The target is a transglutaminase from Pseudomonadota, and the sequence used here may represent just one of its domains. The site spans several strands and the loops and helices beside them, offering exposed backbone, a hydrophobic patch, and both acidic and basic side chains.

Target sequence: MLSLLCLIFAAWAWALDADYLPDEKLIERIRREHGAPAAERVAKWGALMQQLPAFDEMGRLRRVNAFVNSIPSATDMSIWGELDYWATPLEFLVKNAGDCDDYALTKYFTLRSSGIPAEKLRISYVRAWLPKQMKMEAHMVLSYFPSPDADPLILDNLISDIRPAPERTDLTPTHHFNAEGLWSARQRGQNGRIGDASRIGRWVGLLSRMKEGM

Starting binder, a 64-residue minibinder: MKMTDKEKRDFLRRKLDAGELSPSDAKEAQMYLRFVEDFGPDDEDLKDLYGELIREIVRRALAR

Predicted structure:
Amino acid sequence: MLSLLCLIFAAWAWALDADYLPDEKLIERIRREHGAPAAERVAKWGALMQQLPAFDEMGRLRRVNAFVNSIPSATDMSIWGELDYWATPLEFLVKNAGDCDDYALTKYFTLRSSGIPAEKLRISYVRAWLPKQMKMEAHMVLSYFPSPDADPLILDNLISDIRPAPERTDLTPTHHFNAEGLWSARQRGQNGRIGDASRIGRWVGLLSRMKEGM
Amino acid sequence: MKMTDKEKRDFLRRKLDAGELSPSDAKEAQMYLRFVEDFGPDDEDLKDLYGELIREIVRRALAR
Repeated sequence: MLSLLCLIFAAWAWALDADYLPDEKLIERIRREHGAPAAERVAKWGALMQQLPAFDEMGRLRRVNAFVNSIPSATDMSIWGELDYWATPLEFLVKNAGDCDDYALTKYFTLRSSGIPAEKLRISYVRAWLPKQMKMEAHMVLSYFPSPDADPLILDNLISDIRPAPERTDLTPTHHFNAEGLWSARQRGQNGRIGDASRIGRWVGLLSRMKEGM
Repeated sequence: MKMTDKEKRDFLRRKLDAGELSPSDAKEAQMYLRFVEDFGPDDEDLKDLYGELIREIVRRALAR
């Protein structure tokens, strides 16, 4: 009974923790198949994850945000595959390109593996005003909650600074999710939980590919 | 002529299947249709945040 629960917990922790740490065999395979620059990016990502425990949570946020944001945004994600594809952190780093969801998801998993609790991190669907393009766009960011009642800090790729949500007047959140749930952003005075992240097919598919070492 | 939300969704599905949207509009339309699949067509956030975006995509697609 207890041994089975430990095995289930270990499998769950694998999806959220050190199982994302790239080993030397993976890095060498990436070098052979995708070249030295891709292998170096994955190695730097692994080194970052090993360094993060030495910092407080804000230090982790800043370092992960800066690292992941250093990857170039892709304006034409459709030319590299399926529209609205959620890349794993490895796929994103190897490709050296991504859109907003790839940044948010990679930051989420990197910070989770560093020990930031799940209840402090939610991936957020938002509408973003893009002044240079003079348009609204569906966007995805990472929200960090310092405490349950605090305004979250926003980590995205549109600006380099990590700012509280009230200062991001260009963003309007709609939904949040993480491994533990799915929430509406519009519930007043309530948690706003509306279900489980397993309702999101792309999330389930992403987790499956990560489990397989993608 | 004004399209209902369901008519807009059906129109966008046809345009996506035919490859008749720009890459940017195709991405947004696909995200919207996925949102509807995941959260339902009557979700208040869906209507408030996607309504204008989808109207503009439909308008551009009708003008082509």

All structures and binding effects described here are computed predictions rather than measurements. The binder meets the target mainly through its second and third helices. Helix 2 runs past target Lys135, Glu137 and Ala138 toward Leu182, while helix 3 lies along target Arg127, Thr174 and His175. Each step edits the template, meaning the best design so far, and is compared with it.

Step 1, E28Y in helix 2, is predicted to leave the stability of the complex about the same. Binder Glu28 hydrogen-bonds to the backbone of target Ala138 but sits near the like charge of Glu137. Tyrosine removes that repulsion and hydrogen-bonds to Glu137, yet gives up the backbone bond, so gains and losses may cancel. The template keeps Glu28.

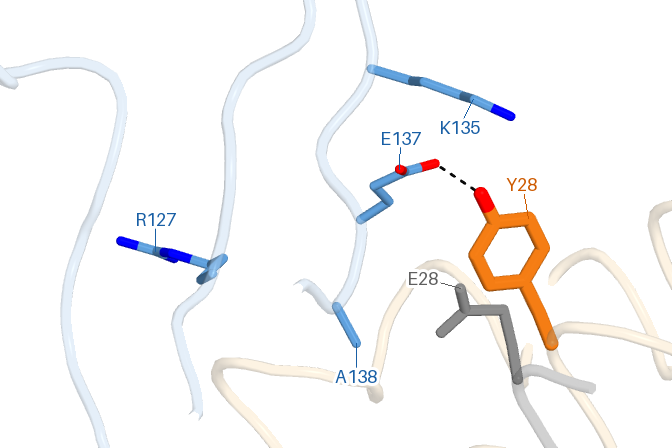
E28Y beside target Lys135, Glu137 and Ala138, with the old side chain in gray, the new one in orange and target residues in blue. These views use one predicted model apiece and draw its polar contacts as dashes; a bond that most other predictions lack is treated as absent in the text.

Step 2, L49G in helix 3, makes no appreciable difference to predicted binding and is not kept. Binder Leu49 rests against target Arg127, Thr172 and Thr174. Glycine loses this packing, but its backbone hydrogen-bonds to Arg127 and binder Tyr50 settles against Thr174, which may compensate.

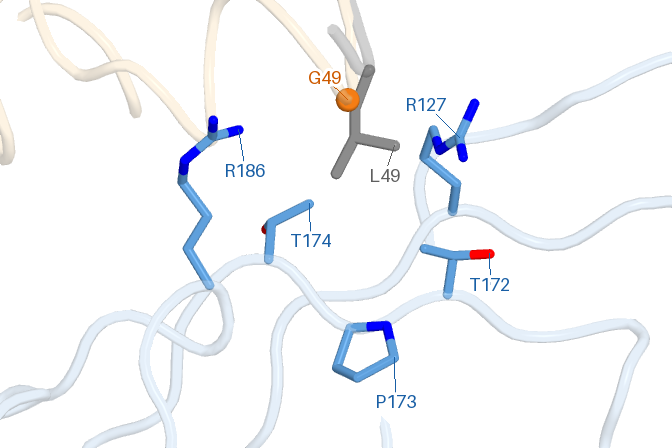
L49G with target Arg127, Thr172 and Thr174.

With L53R, step 3 is expected to bind about as well as the template. Binder Leu53 only grazes target Arg127 and Met136, whereas arginine reaches from helix 3 to hydrogen-bond with the Met136 backbone. Elsewhere, binder Lys27 switches its salt bridge from target Asp99 to Glu137, and binder Glu28 loses its backbone partner. This looks like an even trade, and Leu53 stays.

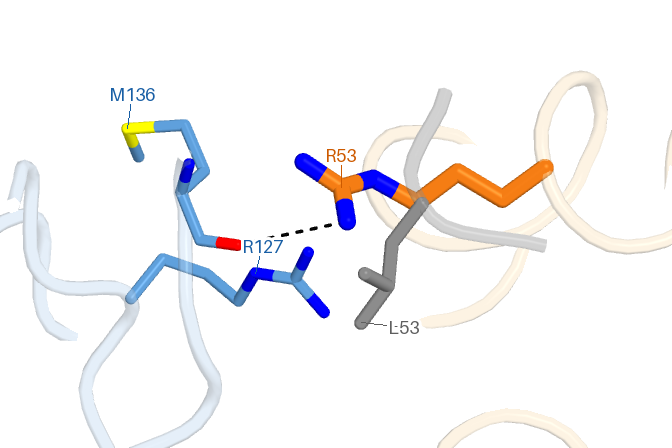
L53R near target Arg127 and Met136.

Step 4 makes E28S, and the result is expected to be a much stronger binder. Serine preserves the hydrogen bond to the backbone of target Ala138 without placing a negative charge beside Glu137. Nearby, binder Ser24 gains a hydrogen bond to target Glu137, binder Asp25 a salt bridge to Lys135, and binder Met31 contact with His139. A small, neutral side chain plausibly lets the helix seat better. This design becomes the template.

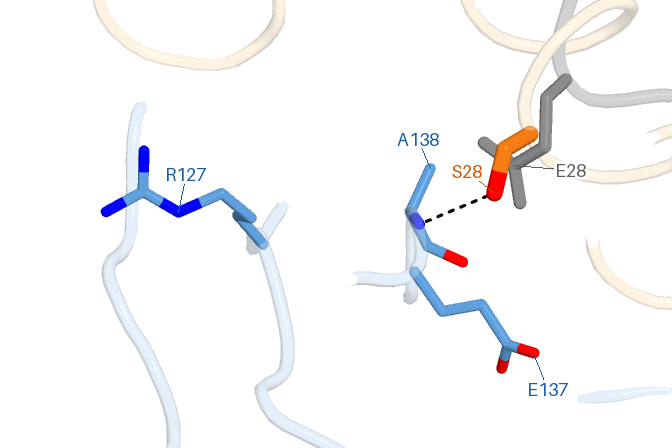
E28S with target Arg127, Glu137 and Ala138.

Step 5, F39D in helix 2, is predicted to destabilize the complex greatly. Binder Phe39 lies against target Leu182 and Ile200, while aspartate merely brushes Arg199. A short, charged side chain is probably a poor cover for this hydrophobic patch, and the template retains Phe39.

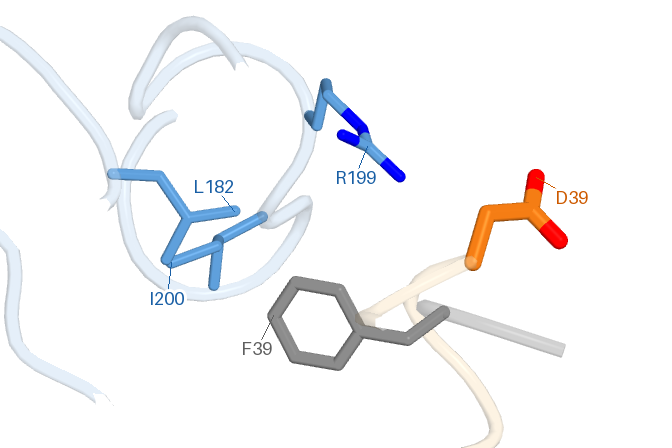
F39D with target Leu182, Arg199 and Ile200.

Step 6 combines D38H in helix 2 with D45K in helix 3 and is expected to give a much weaker binder. Binder Asp38 touches target Ile200 and hydrogen-bonds to the Gly201 backbone, whereas histidine leans on Arg199. Binder Asp45 has a hydrogen bond to target Ser184 and a salt bridge to Arg186; lysine keeps only contact with His175. Binder Phe39 also leaves its hydrophobic partners. Reversing the charge beside Arg186 is a plausible cause, but the effects of the edits cannot be separated. Neither is kept.

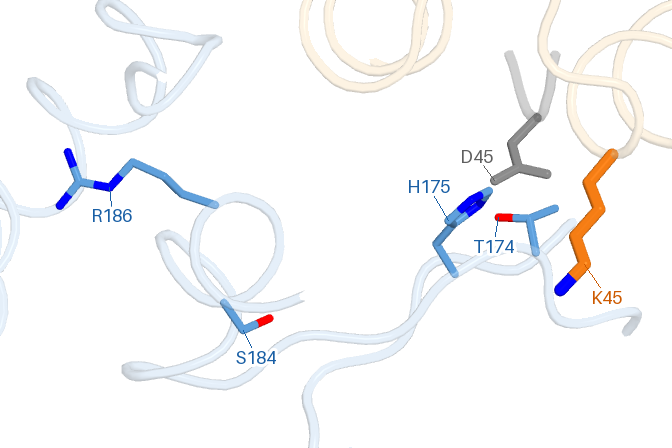
D45K with target Thr174, His175, Ser184 and Arg186.

In step 7, S28F is predicted to destabilize the complex substantially. Phenylalanine touches target Ala138 but has no hydroxyl to bond with its backbone, and the polar contacts that binder Ser24 and Asp25 gained in step 4 disappear. Together with the tyrosine variant, this suggests that being neutral is not enough here: the side chain should also be small and able to make that bond. Ser28 stays.

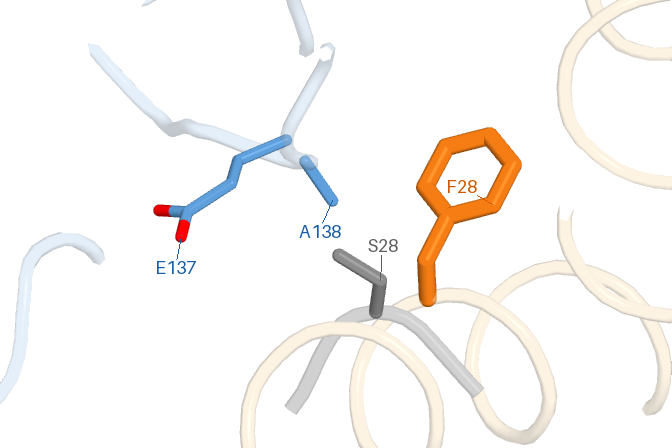
S28F beside target Glu137 and Ala138.

Step 8 places D43L in the loop between helices 2 and 3, with little change in expected binding. Binder Asp43 has only marginal contact with target His175 in this template. Leucine fits against His175 and Ile194, but binder Tyr50 loses contact with target Ala138, perhaps offsetting the gain. The edit is set aside.

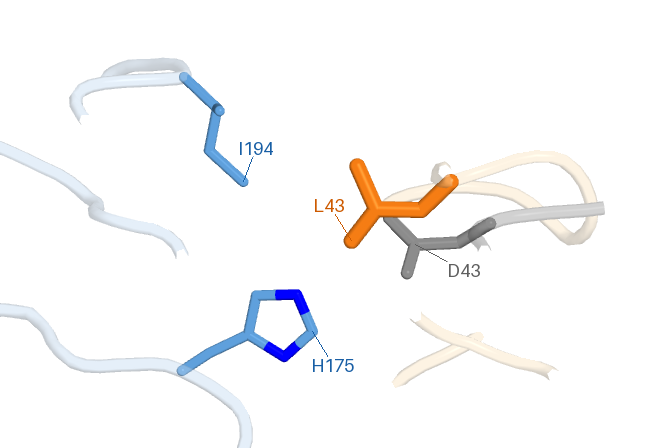
D43L with target His175 and Ile194.

Step 9, L49I, is predicted to stabilize the complex. In the current template, binder Leu49 has a backbone hydrogen bond to target Arg127 and lies against Thr174. Isoleucine keeps both and adds packing with Arg127 and Thr172, so its branched shape may suit these strands. Binder Glu52 also gains a salt bridge to Arg127, and binder Arg34 a hydrogen bond to the backbone of target Asp84. The edit joins the template.

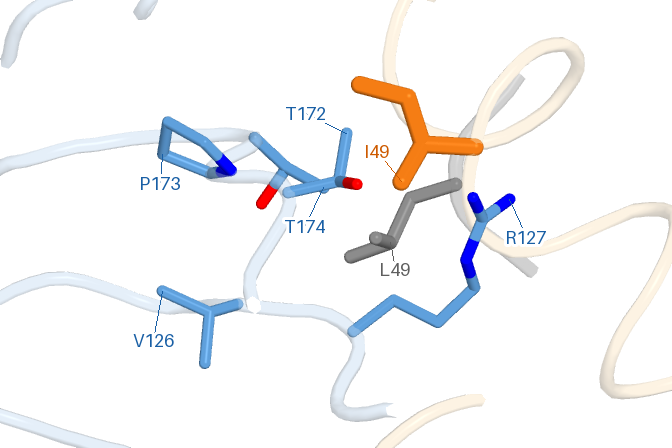
L49I with target Val126, Arg127, Thr172 and Thr174.

Step 10 shortens the same side chain with I49A, and predicted binding is essentially unchanged. Alanine retains the backbone bond to target Arg127 and contact with Thr174, but the remaining packing and the salt bridge from binder Glu52 are lost. The contacts do not explain why these losses cost so little after step 9. The template keeps Ile49.

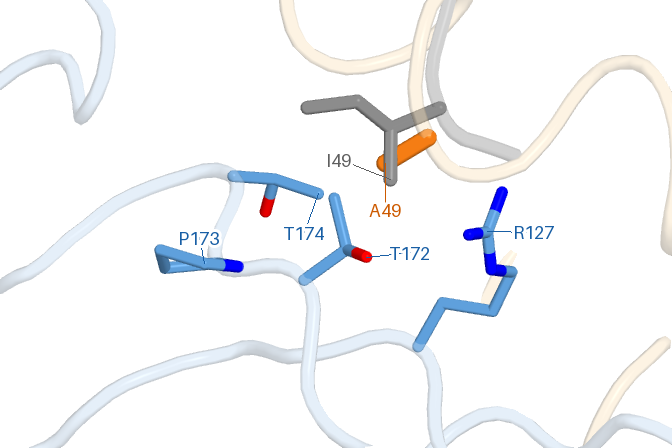
I49A with target Arg127, Thr172 and Thr174.

Step 11 pairs M31S with F39D, both in helix 2, and is expected to yield a far weaker binder. In the template, binder Met31 nestles against target Asp84, Ala138 and His139, and binder Phe39 against Tyr125, Leu182 and Ile200. The variant cannot be placed reliably on the target, so its contacts are unknown. Because F39D is already very damaging alone, the share due to M31S is unclear. Both edits are dropped.

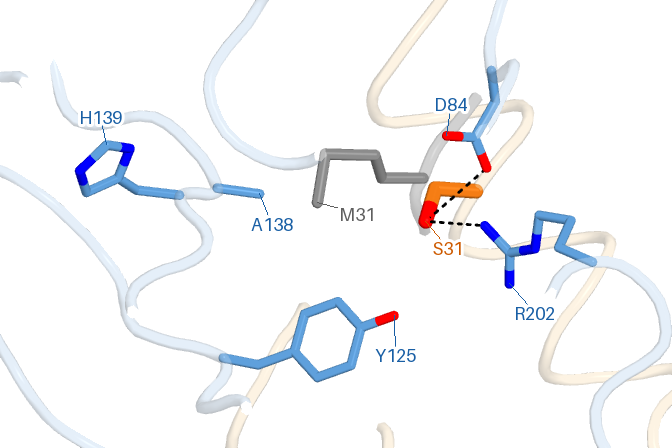
M31S with target Asp84, Tyr125, Ala138 and His139.

In step 12, E44N leaves the complex about as stable as before in the prediction. Both glutamate and asparagine at this helix 3 position only skim target Arg186, consistent with a peripheral role. The salt bridge from binder Glu52 to target Arg127 again disappears without evident cost. The template is unchanged.

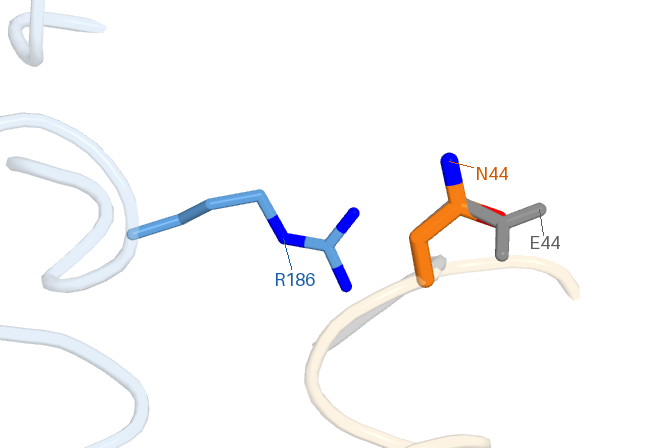
E44N near target Arg186.

Step 13 introduces R34N and F35Q in helix 2, which together are predicted to stabilize the complex. Binder Arg34 hydrogen-bonds to the backbone of target Leu83 and Asp84 but brings a positive charge close to Arg202. Asparagine bonds to Asp84 and still touches Arg202, without the repulsion. Binder Phe35 contacts target Tyr125, Thr174 and His175; glutamine keeps only Tyr125, while binder Phe39 picks up His175. Charge relief may contribute, though neither edit is tested alone. Both are carried forward.

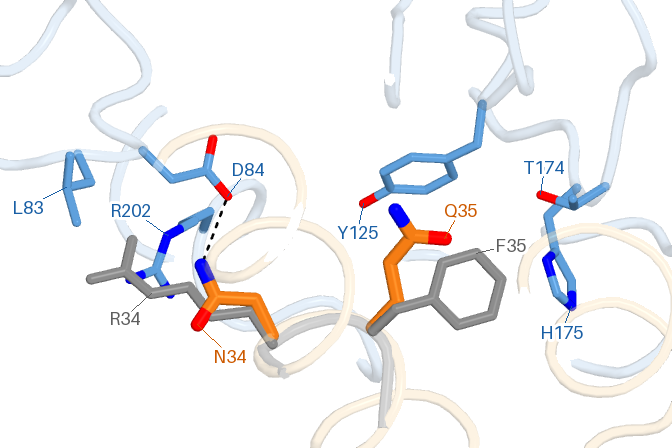
R34N and F35Q with target Asp84, Tyr125, His175 and Arg202.

Step 14, L46I with I49A in helix 3, is expected to bind comparably to the template. Either side chain at binder position 46 rests on target His175. Binder Ala49 keeps the backbone bond to target Arg127, though its packing shrinks to Thr172, and binder Asp38 gains a salt bridge to target Arg202. Both positions appear tolerant of these edits, but neither edit is adopted.

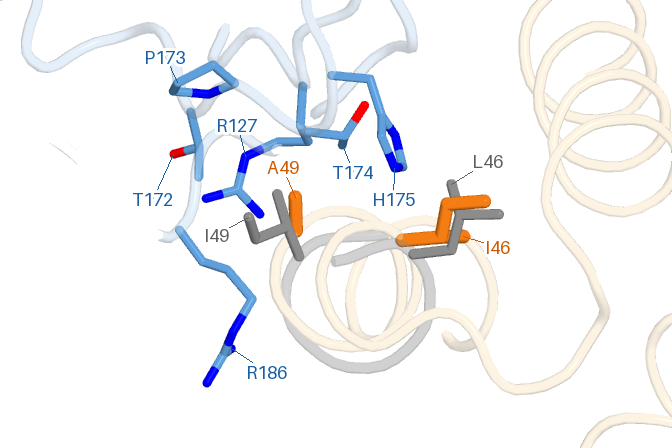
L46I and I49A with target Arg127, Thr172, Thr174 and His175.

With F39M, step 15 is expected to produce a weaker binder. Methionine still reaches target Tyr125, His175 and Leu182 and adds a backbone hydrogen bond to Arg199, but it loses Ile200. The penalty is milder than that of aspartate in step 5, suggesting that hydrophobicity helps and that a broad, rigid ring covers the patch better than a flexible chain. Phe39 remains.

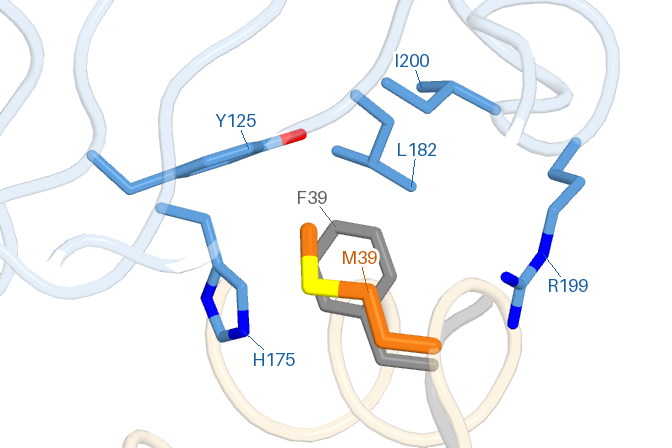
F39M with target Tyr125, His175, Leu182, Arg199 and Ile200.

Step 16, Y50V in helix 3, is predicted to destabilize the complex. Binder Tyr50 hydrogen-bonds to the backbone of target Val126 and lies against Val126, Arg127, Ala138 and Thr174. Valine makes no lasting contact with the target, probably because it is too short, and it has no hydroxyl. Binder Tyr32 gains contact with target Met136 and Ala138, but binder Lys27 and Gln30 let go of target Asp84. The edit is not kept.

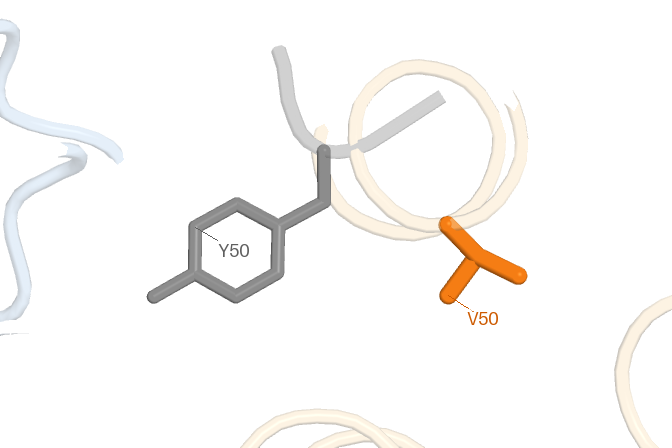
Y50V, with the old binder overlaid on the new pose and no target residue near enough to be drawn.

The best design overall is the one from step 13, carrying E28S, R34N, F35Q and L49I. It is expected to be a much stronger binder than the starting design, and its interface is predicted with confidence.

Final sequence: MKMTDKEKRDFLRRKLDAGELSPSDAKSAQMYLNQVEDFGPDDEDLKDIYGELIREIVRRALAR

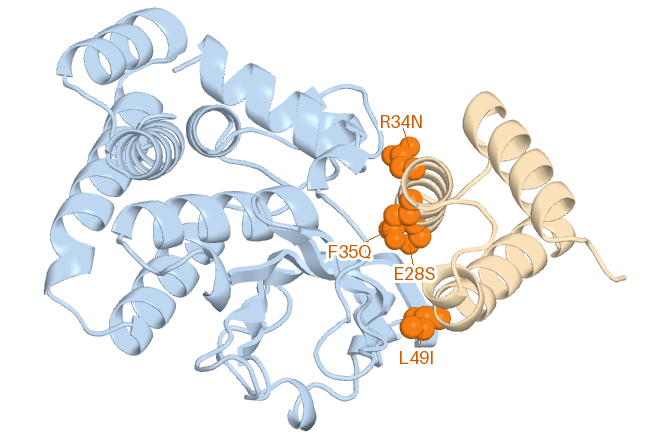
The whole final complex, with the target in pale blue, the binder in pale orange and side chains that differ from the start as orange spheres.

Against this target, the predictions favor a small hydrogen-bonding side chain at binder position 28, where serine meets the backbone of target Ala138. They favor phenylalanine at 39, covering target Tyr125, His175, Leu182 and Ile200, and tyrosine at 50, reaching the target's Val126 backbone. Isoleucine is preferred over leucine at binder position 49, although small residues are tolerated. Binder Asn34 and Gln35 are supported only as a pair, as are Asp38 and Asp45, and the case for Met31 rests on its contacts. The edits tried at binder positions 43, 44, 46 and 53 matter little.

The predictions argue against bulk or negative charge at binder position 28, against replacing the aromatic rings at 39 and 50, and especially against aspartate at 39. More tentatively, they favor keeping positive charge away from target Arg186 and Arg202.